Reshaping a minibinder for an FAD-dependent oxidoreductase

The starting design is a 65-residue minibinder that lays a strand, a loop and a helix against an FAD-dependent oxidoreductase from Actinomadura sp. CNU-125. All structures and effects described here are computed, not measured.

Target sequence, possibly a single domain: MSTDTGPQDAATGPNGCCGVSACCTDAEQPLESGVTAHQAKTDAGCGCVTGKDDGQGLPVVVIGAGPVGLATAAHLAERGLDFLVLEAGDQVGAAVRQWGHVRLFSPWRYDTDAAARRLLQATGWVLPDPDHLPTGAELVDGYLVPLSRVSALDGRVRTRTRVLAVTRRGVDATRTIGRDERPLLVRVREADGTVRDIDARAVIDASGTWGNANP

Starting binder: GDEDEISFSPEEPNPRGEEVSYKARIIFDRARRIIRLEPFSSSPSLAFLSIFFSKLTSALEDLLR

The binder's strand, from Arg33 to Leu37, pairs with the target's backbone at Val203 and Asp205. The following loop passes the target's Phe105, and the binder's helix lies along the target helix bearing Val68, Thr72 and His75. Each trial alters the working design, the best binder so far.

Does Phe53Met improve binding, or is it a liability? Phe53, in the binder's helix, touches the target's Val68, Ala71, Thr72 and His75. The swap is predicted to improve binding and enters the working design. Methionine gives up Val68 but keeps the rest, and its flexible chain probably fits this surface better than a rigid ring.

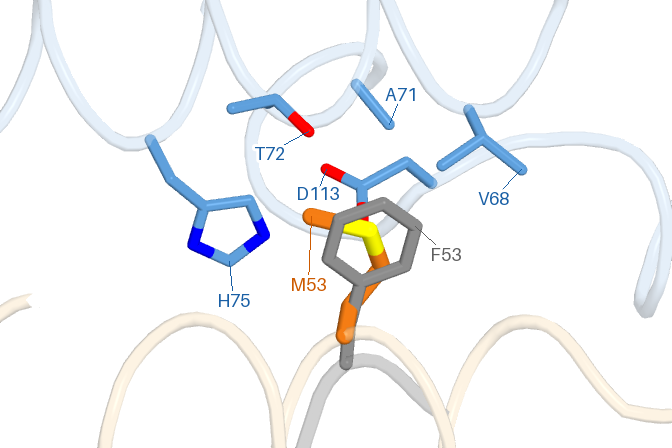
Phe53Met beside the target's Val68, Ala71, Thr72 and His75, with the old side chain gray, the new one orange and target residues blue. Only one of the repeated predictions is pictured each time, with dashes for its possible hydrogen bonds; the text goes by what most predictions agree on, which may be fewer bonds.

Do Arg36Lys, Leu46Phe and Leu64Phe together help or harm? The strand's Arg36 meets the target's Asp205, the loop's Leu46 nestles among Pro67, Leu104, Asp111 and Trp210, and the helix's Leu64 touches Arg201. Neither, really: predicted binding holds level, and the working design stays. All keep those partners, while Phe46 adds the target's Leu139 and Phe64 adds Val60 and Leu81. Extra contact need not bring a gain.

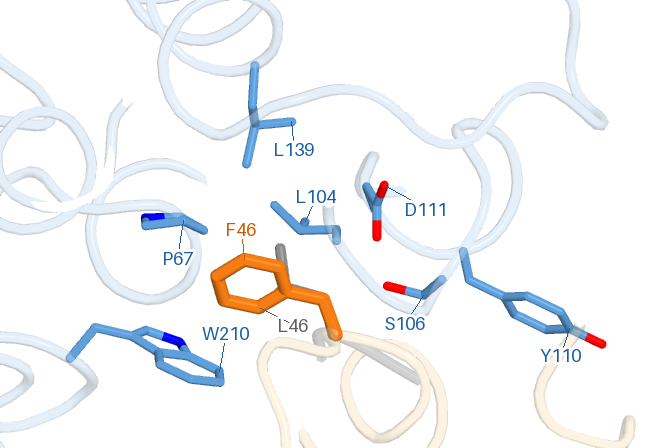
Leu46Phe with the target's Pro67, Leu104, Asp111, Leu139 and Trp210.

Is a variant with Ile34Met, Leu46Ala and Thr57Asn worth pursuing? The strand's Ile34 touches the target's Leu184, Leu46 fills its largely nonpolar pocket, and the helix's Thr57 meets the target's His75 and Arg79. No, it is predicted to bind far worse. Met34 shifts to the target's Val166, Asn57 hydrogen-bonds to Arg79, and Ala46 retains only Asp111. The binder's Pro44 also loses its backbone bond to the target's Phe105. An emptied pocket is a plausible cause, though the swaps cannot be separated.

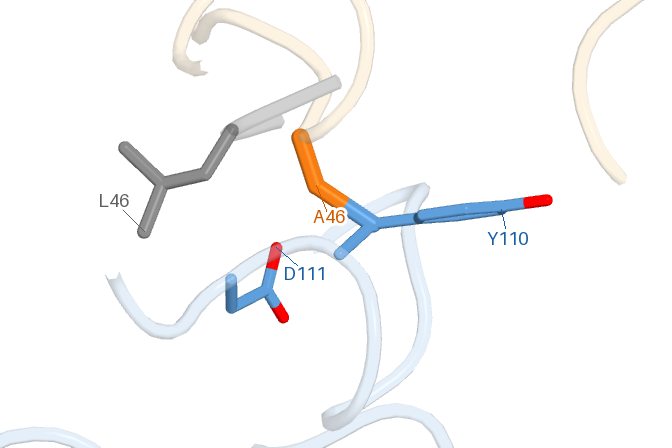
Leu46Ala near the target's Tyr110 and Asp111, with the old binder laid onto the new pose.

Would Glu12Leu strengthen the grip? Glu12, on another binder strand, has no steady contact with the target. No, predicted binding stays roughly where it was, and the swap is left out. Leucine finds no partner either, so its nonpolar surface presumably has nothing to bury against.

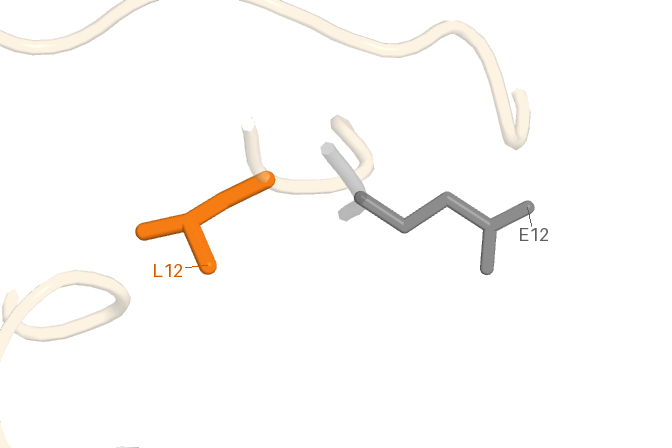
Glu12Leu, with the old binder laid onto the new pose and no target residue near enough to draw.

Suppose Leu49Thr goes in: is that an upgrade? Leu49, early in the binder's helix, rests against the target's Thr112 and Asp113. No, it is a predicted downgrade. Threonine loses both and only grazes the target's Tyr110, so it is probably too short to reach across.

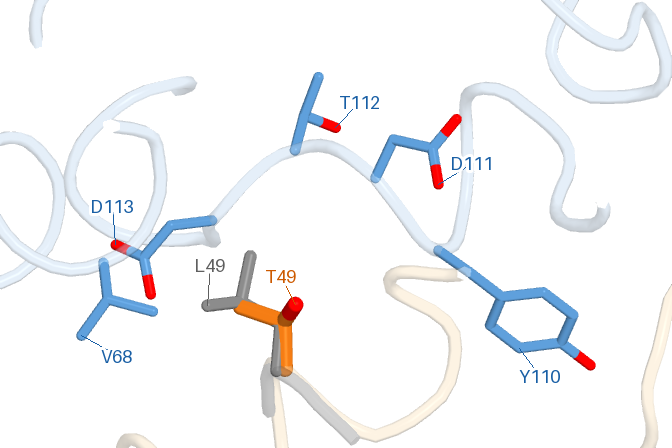
Leu49Thr with the target's Tyr110, Thr112 and Asp113.

Is Arg33Lys an improvement or a liability? The strand's Arg33 forms a salt bridge with the target's Glu181 and hydrogen-bonds to the backbone of Asp180, Arg182 and Arg201. Neither; it is predicted to be neutral and is not kept. Lysine preserves the salt bridge and strand pairing but drops those side-chain hydrogen bonds. Easing repulsion from the target's Arg168 may offset the loss.

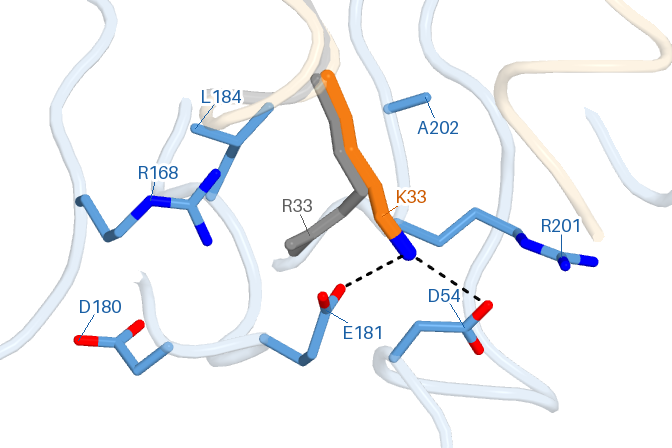
Arg33Lys among the target's Arg168, Asp180, Glu181 and Arg201.

Does Met53Ser help or harm? Met53 lies across the target's Ala71, Thr72 and His75. It harms predicted binding greatly. Serine still reaches Ala71 and His75 but loses Thr72. Since phenylalanine also trails methionine, the site seems to favor nonpolar bulk that can bend.

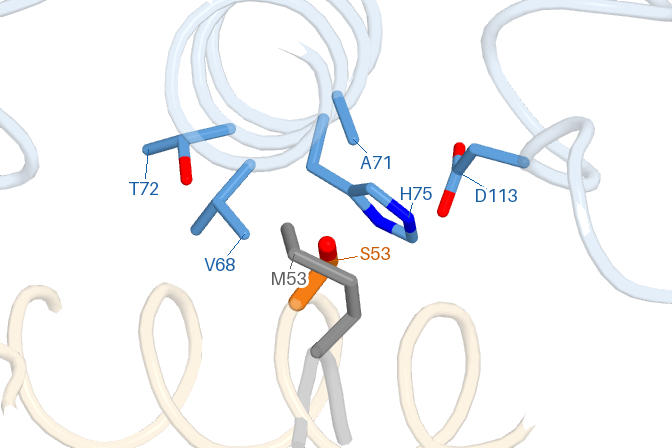
Met53Ser facing the target's Ala71, Thr72 and His75.

Is Ser45Asn worth pursuing? Ser45, in the binder's loop, only brushes the target's Phe105, Ser106 and Trp210. Not for binding, which is predicted to be unchanged, so serine stays. Asparagine leans on Phe105 and hydrogen-bonds to Ser106, but that bond may merely replace one with water.

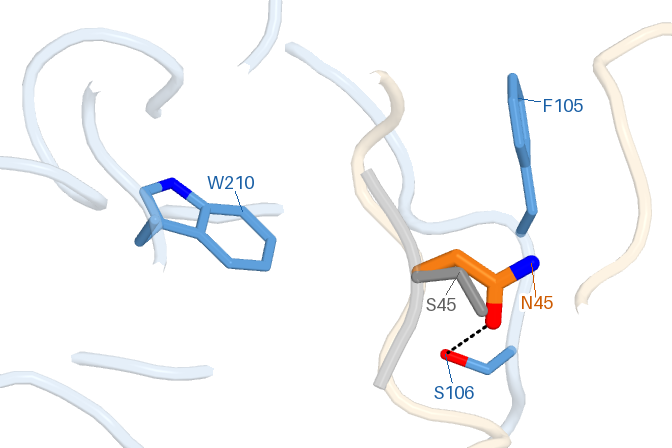
Ser45Asn beside the target's Phe105, Ser106 and Trp210.

Would Leu46Glu tighten the binder's hold? Leu46 sits in its pocket beside the target's Asp111, with its backbone bonded to Ser106. No, the predicted hold weakens. Glutamate leaves for the target's Tyr110, and the binder's Pro44 again parts from Phe105. A negative charge is probably unwelcome among nonpolar groups and next to an aspartate.

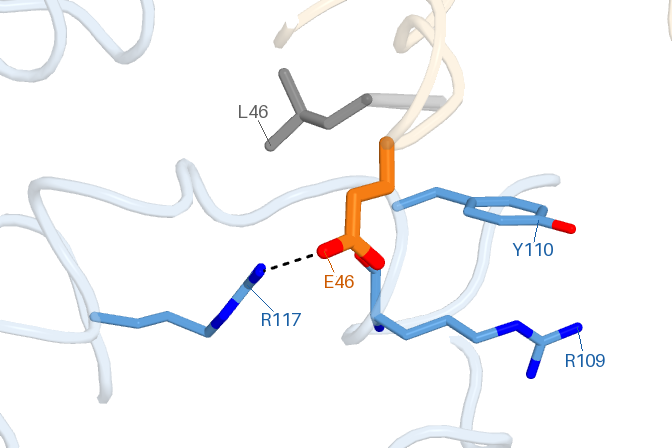
Leu46Glu near the target's Arg109, Tyr110 and Arg117, with the old binder laid onto the new pose.

Suppose Leu49Lys, Phe52Leu and Leu56Ser arrive together: is that an upgrade? Along the binder's helix, Leu49 meets the target's Thr112 and Asp113, Phe52 meets Val68, and Leu56 meets Thr72. No, it is a steep predicted downgrade. The binder cannot be placed reliably, so new contacts are unknown. Stripping so much nonpolar surface from one face may be responsible, but no single swap can be blamed.

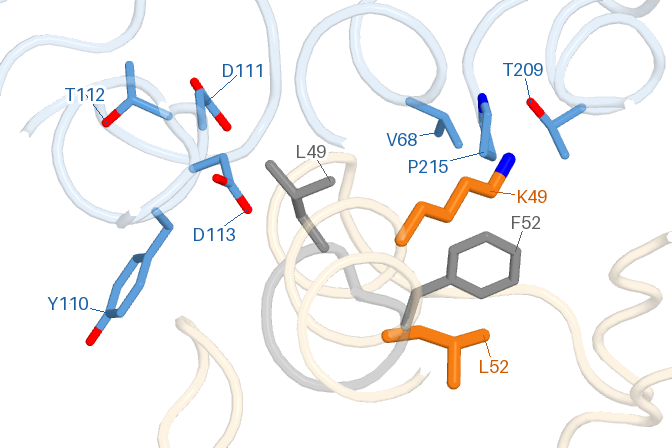
Leu49Lys and Phe52Leu with the target's Val68, Thr112 and Asp113.

Does Leu60Trp improve binding or detract from it? Leu60, late in the binder's helix, touches the target's Leu76 and Ile204. It improves predicted binding and joins the working design. Tryptophan keeps both partners and extends to the target's His75 and Arg79. Its broad ring likely covers enough surface to outweigh a lost salt bridge between the binder's Glu61 and that arginine.

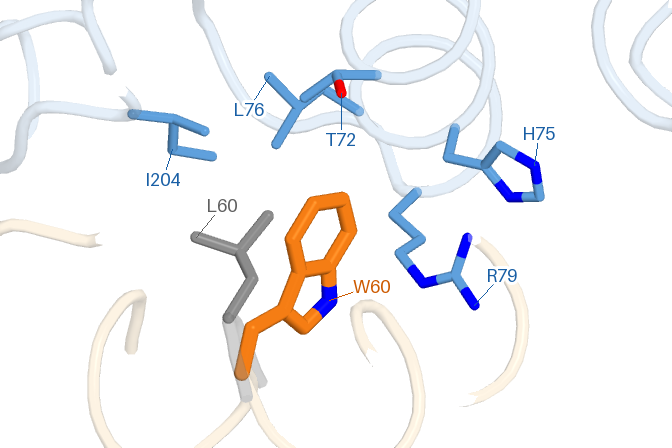
Leu60Trp against the target's His75, Leu76, Arg79 and Ile204.

Do Pro13Lys, Ser42Pro and Pro44Tyr help or harm? The binder's Pro13, on a strand, skims the target's Tyr110. In the loop, Ser42 has no steady partner, while Pro44 touches the target's Val102 and Phe105. They are predicted to help, and all are carried forward. Tyr44 keeps Val102 and the backbone bond to Phe105, gains Trp99, and hydrogen-bonds to the backbone of the target's Ala213. Pro42 grazes Ala213, and Lys13 makes no lasting contact. Tyrosine's ring and hydroxyl suit this site, but the credit belongs to the group.

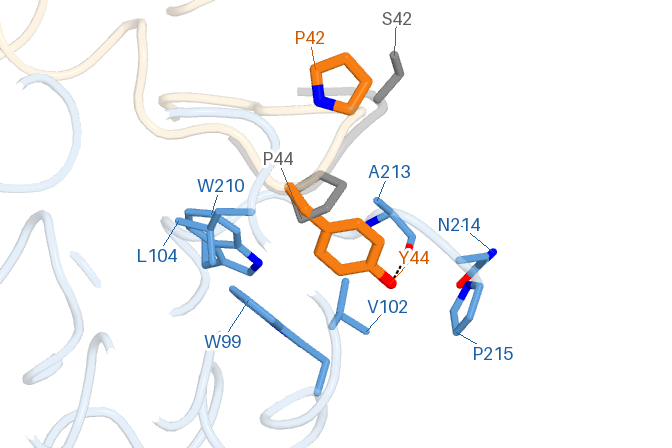
Pro44Tyr and Ser42Pro near the target's Trp99, Val102 and Ala213.

Is Thr57Phe worth pursuing? Thr57 meets the target's His75 and Arg79, a helical turn from the binder's Trp60. No, it is expected to bind far worse. Phenylalanine adds the target's Thr72 and Leu76, but the binder's Met53 loses Thr72 and Trp60 loses His75. The ring appears to crowd its own neighbors.

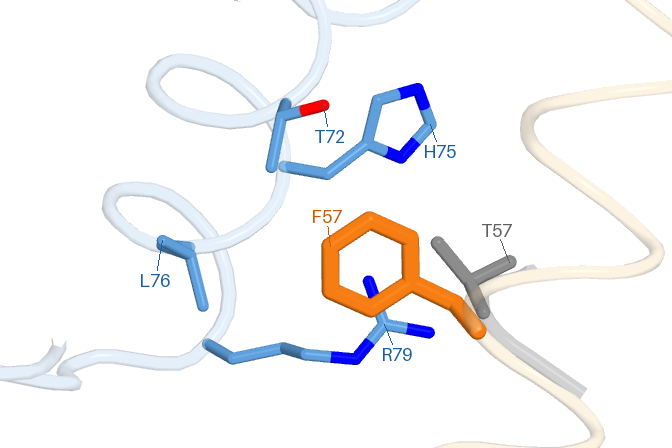
Thr57Phe against the target's Thr72, His75, Leu76 and Arg79.

Would Arg33Lys, Ser43Glu and Thr57Phe together strengthen the grip? Arg33 pairs with the target's Glu181, the loop's Ser43 touches Phe105, and Thr57 meets His75 and Arg79. No, the modelled grip weakens. Lys33 lacks the salt bridge this time, Glu43 stays on Phe105, and Phe57 disturbs the same neighbors. Crowding is again the likely cause, though the contacts do not explain why the loss is milder than with Thr57Phe alone.

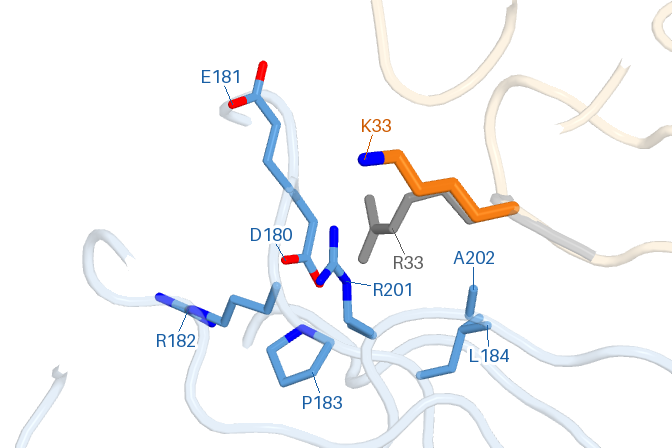
Arg33Lys beside the target's Glu181, Arg182, Arg201 and Ala202.

Suppose Leu46Thr is swapped in: is that an upgrade? Leu46 still nestles among the target's Pro67, Leu104, Asp111 and Trp210. No, it is a large predicted downgrade. Threonine moves to the target's Arg109 through Thr112, making backbone hydrogen bonds there. These apparently cannot replace a filled pocket, since only leucine and phenylalanine occupy it and hold up in the predictions.

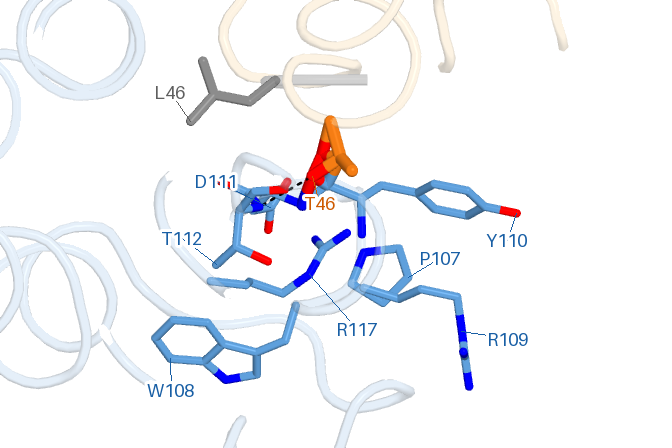
Leu46Thr near the target's Arg109, Tyr110, Asp111 and Thr112, with the old binder laid onto the new pose.

The best design overall carries Pro13Lys, Ser42Pro, Pro44Tyr, Phe53Met and Leu60Trp. It is predicted to bind far better than the start, with a confidently modelled interface.

Final binder: GDEDEISFSPEEKNPRGEEVSYKARIIFDRARRIIRLEPFSPSYSLAFLSIFMSKLTSAWEDLLR

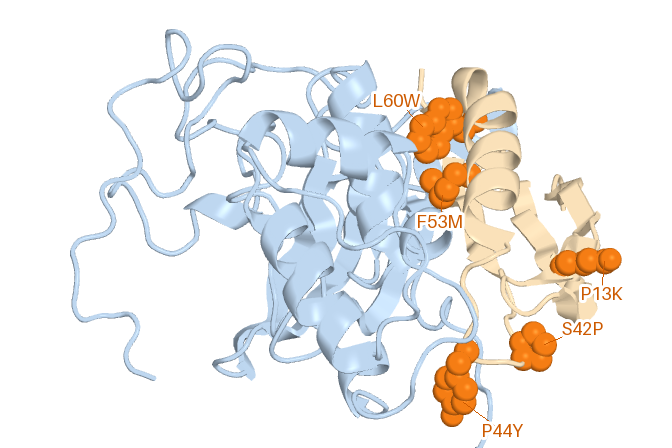
The final complex, with the target pale blue, the binder pale orange and changed side chains as orange spheres.

For this target, the predictions favor a binder strand paired with the target's Val203 and Asp205, with arginine or lysine at binder position 33. In the binder's loop, they favor a large nonpolar residue at 46, reaching the target's Leu104 and Trp210, and tyrosine at 44, tested only alongside Pro42 and Lys13. Along the binder's helix, they favor leucine at 49, flexible methionine at 53, compact threonine at 57 and broad tryptophan at 60, the last three gathered around the target's His75. They weigh against small or charged residues at 46, short polar ones at 49 or 53, a bulky ring at 57, and thinning the helix's nonpolar face.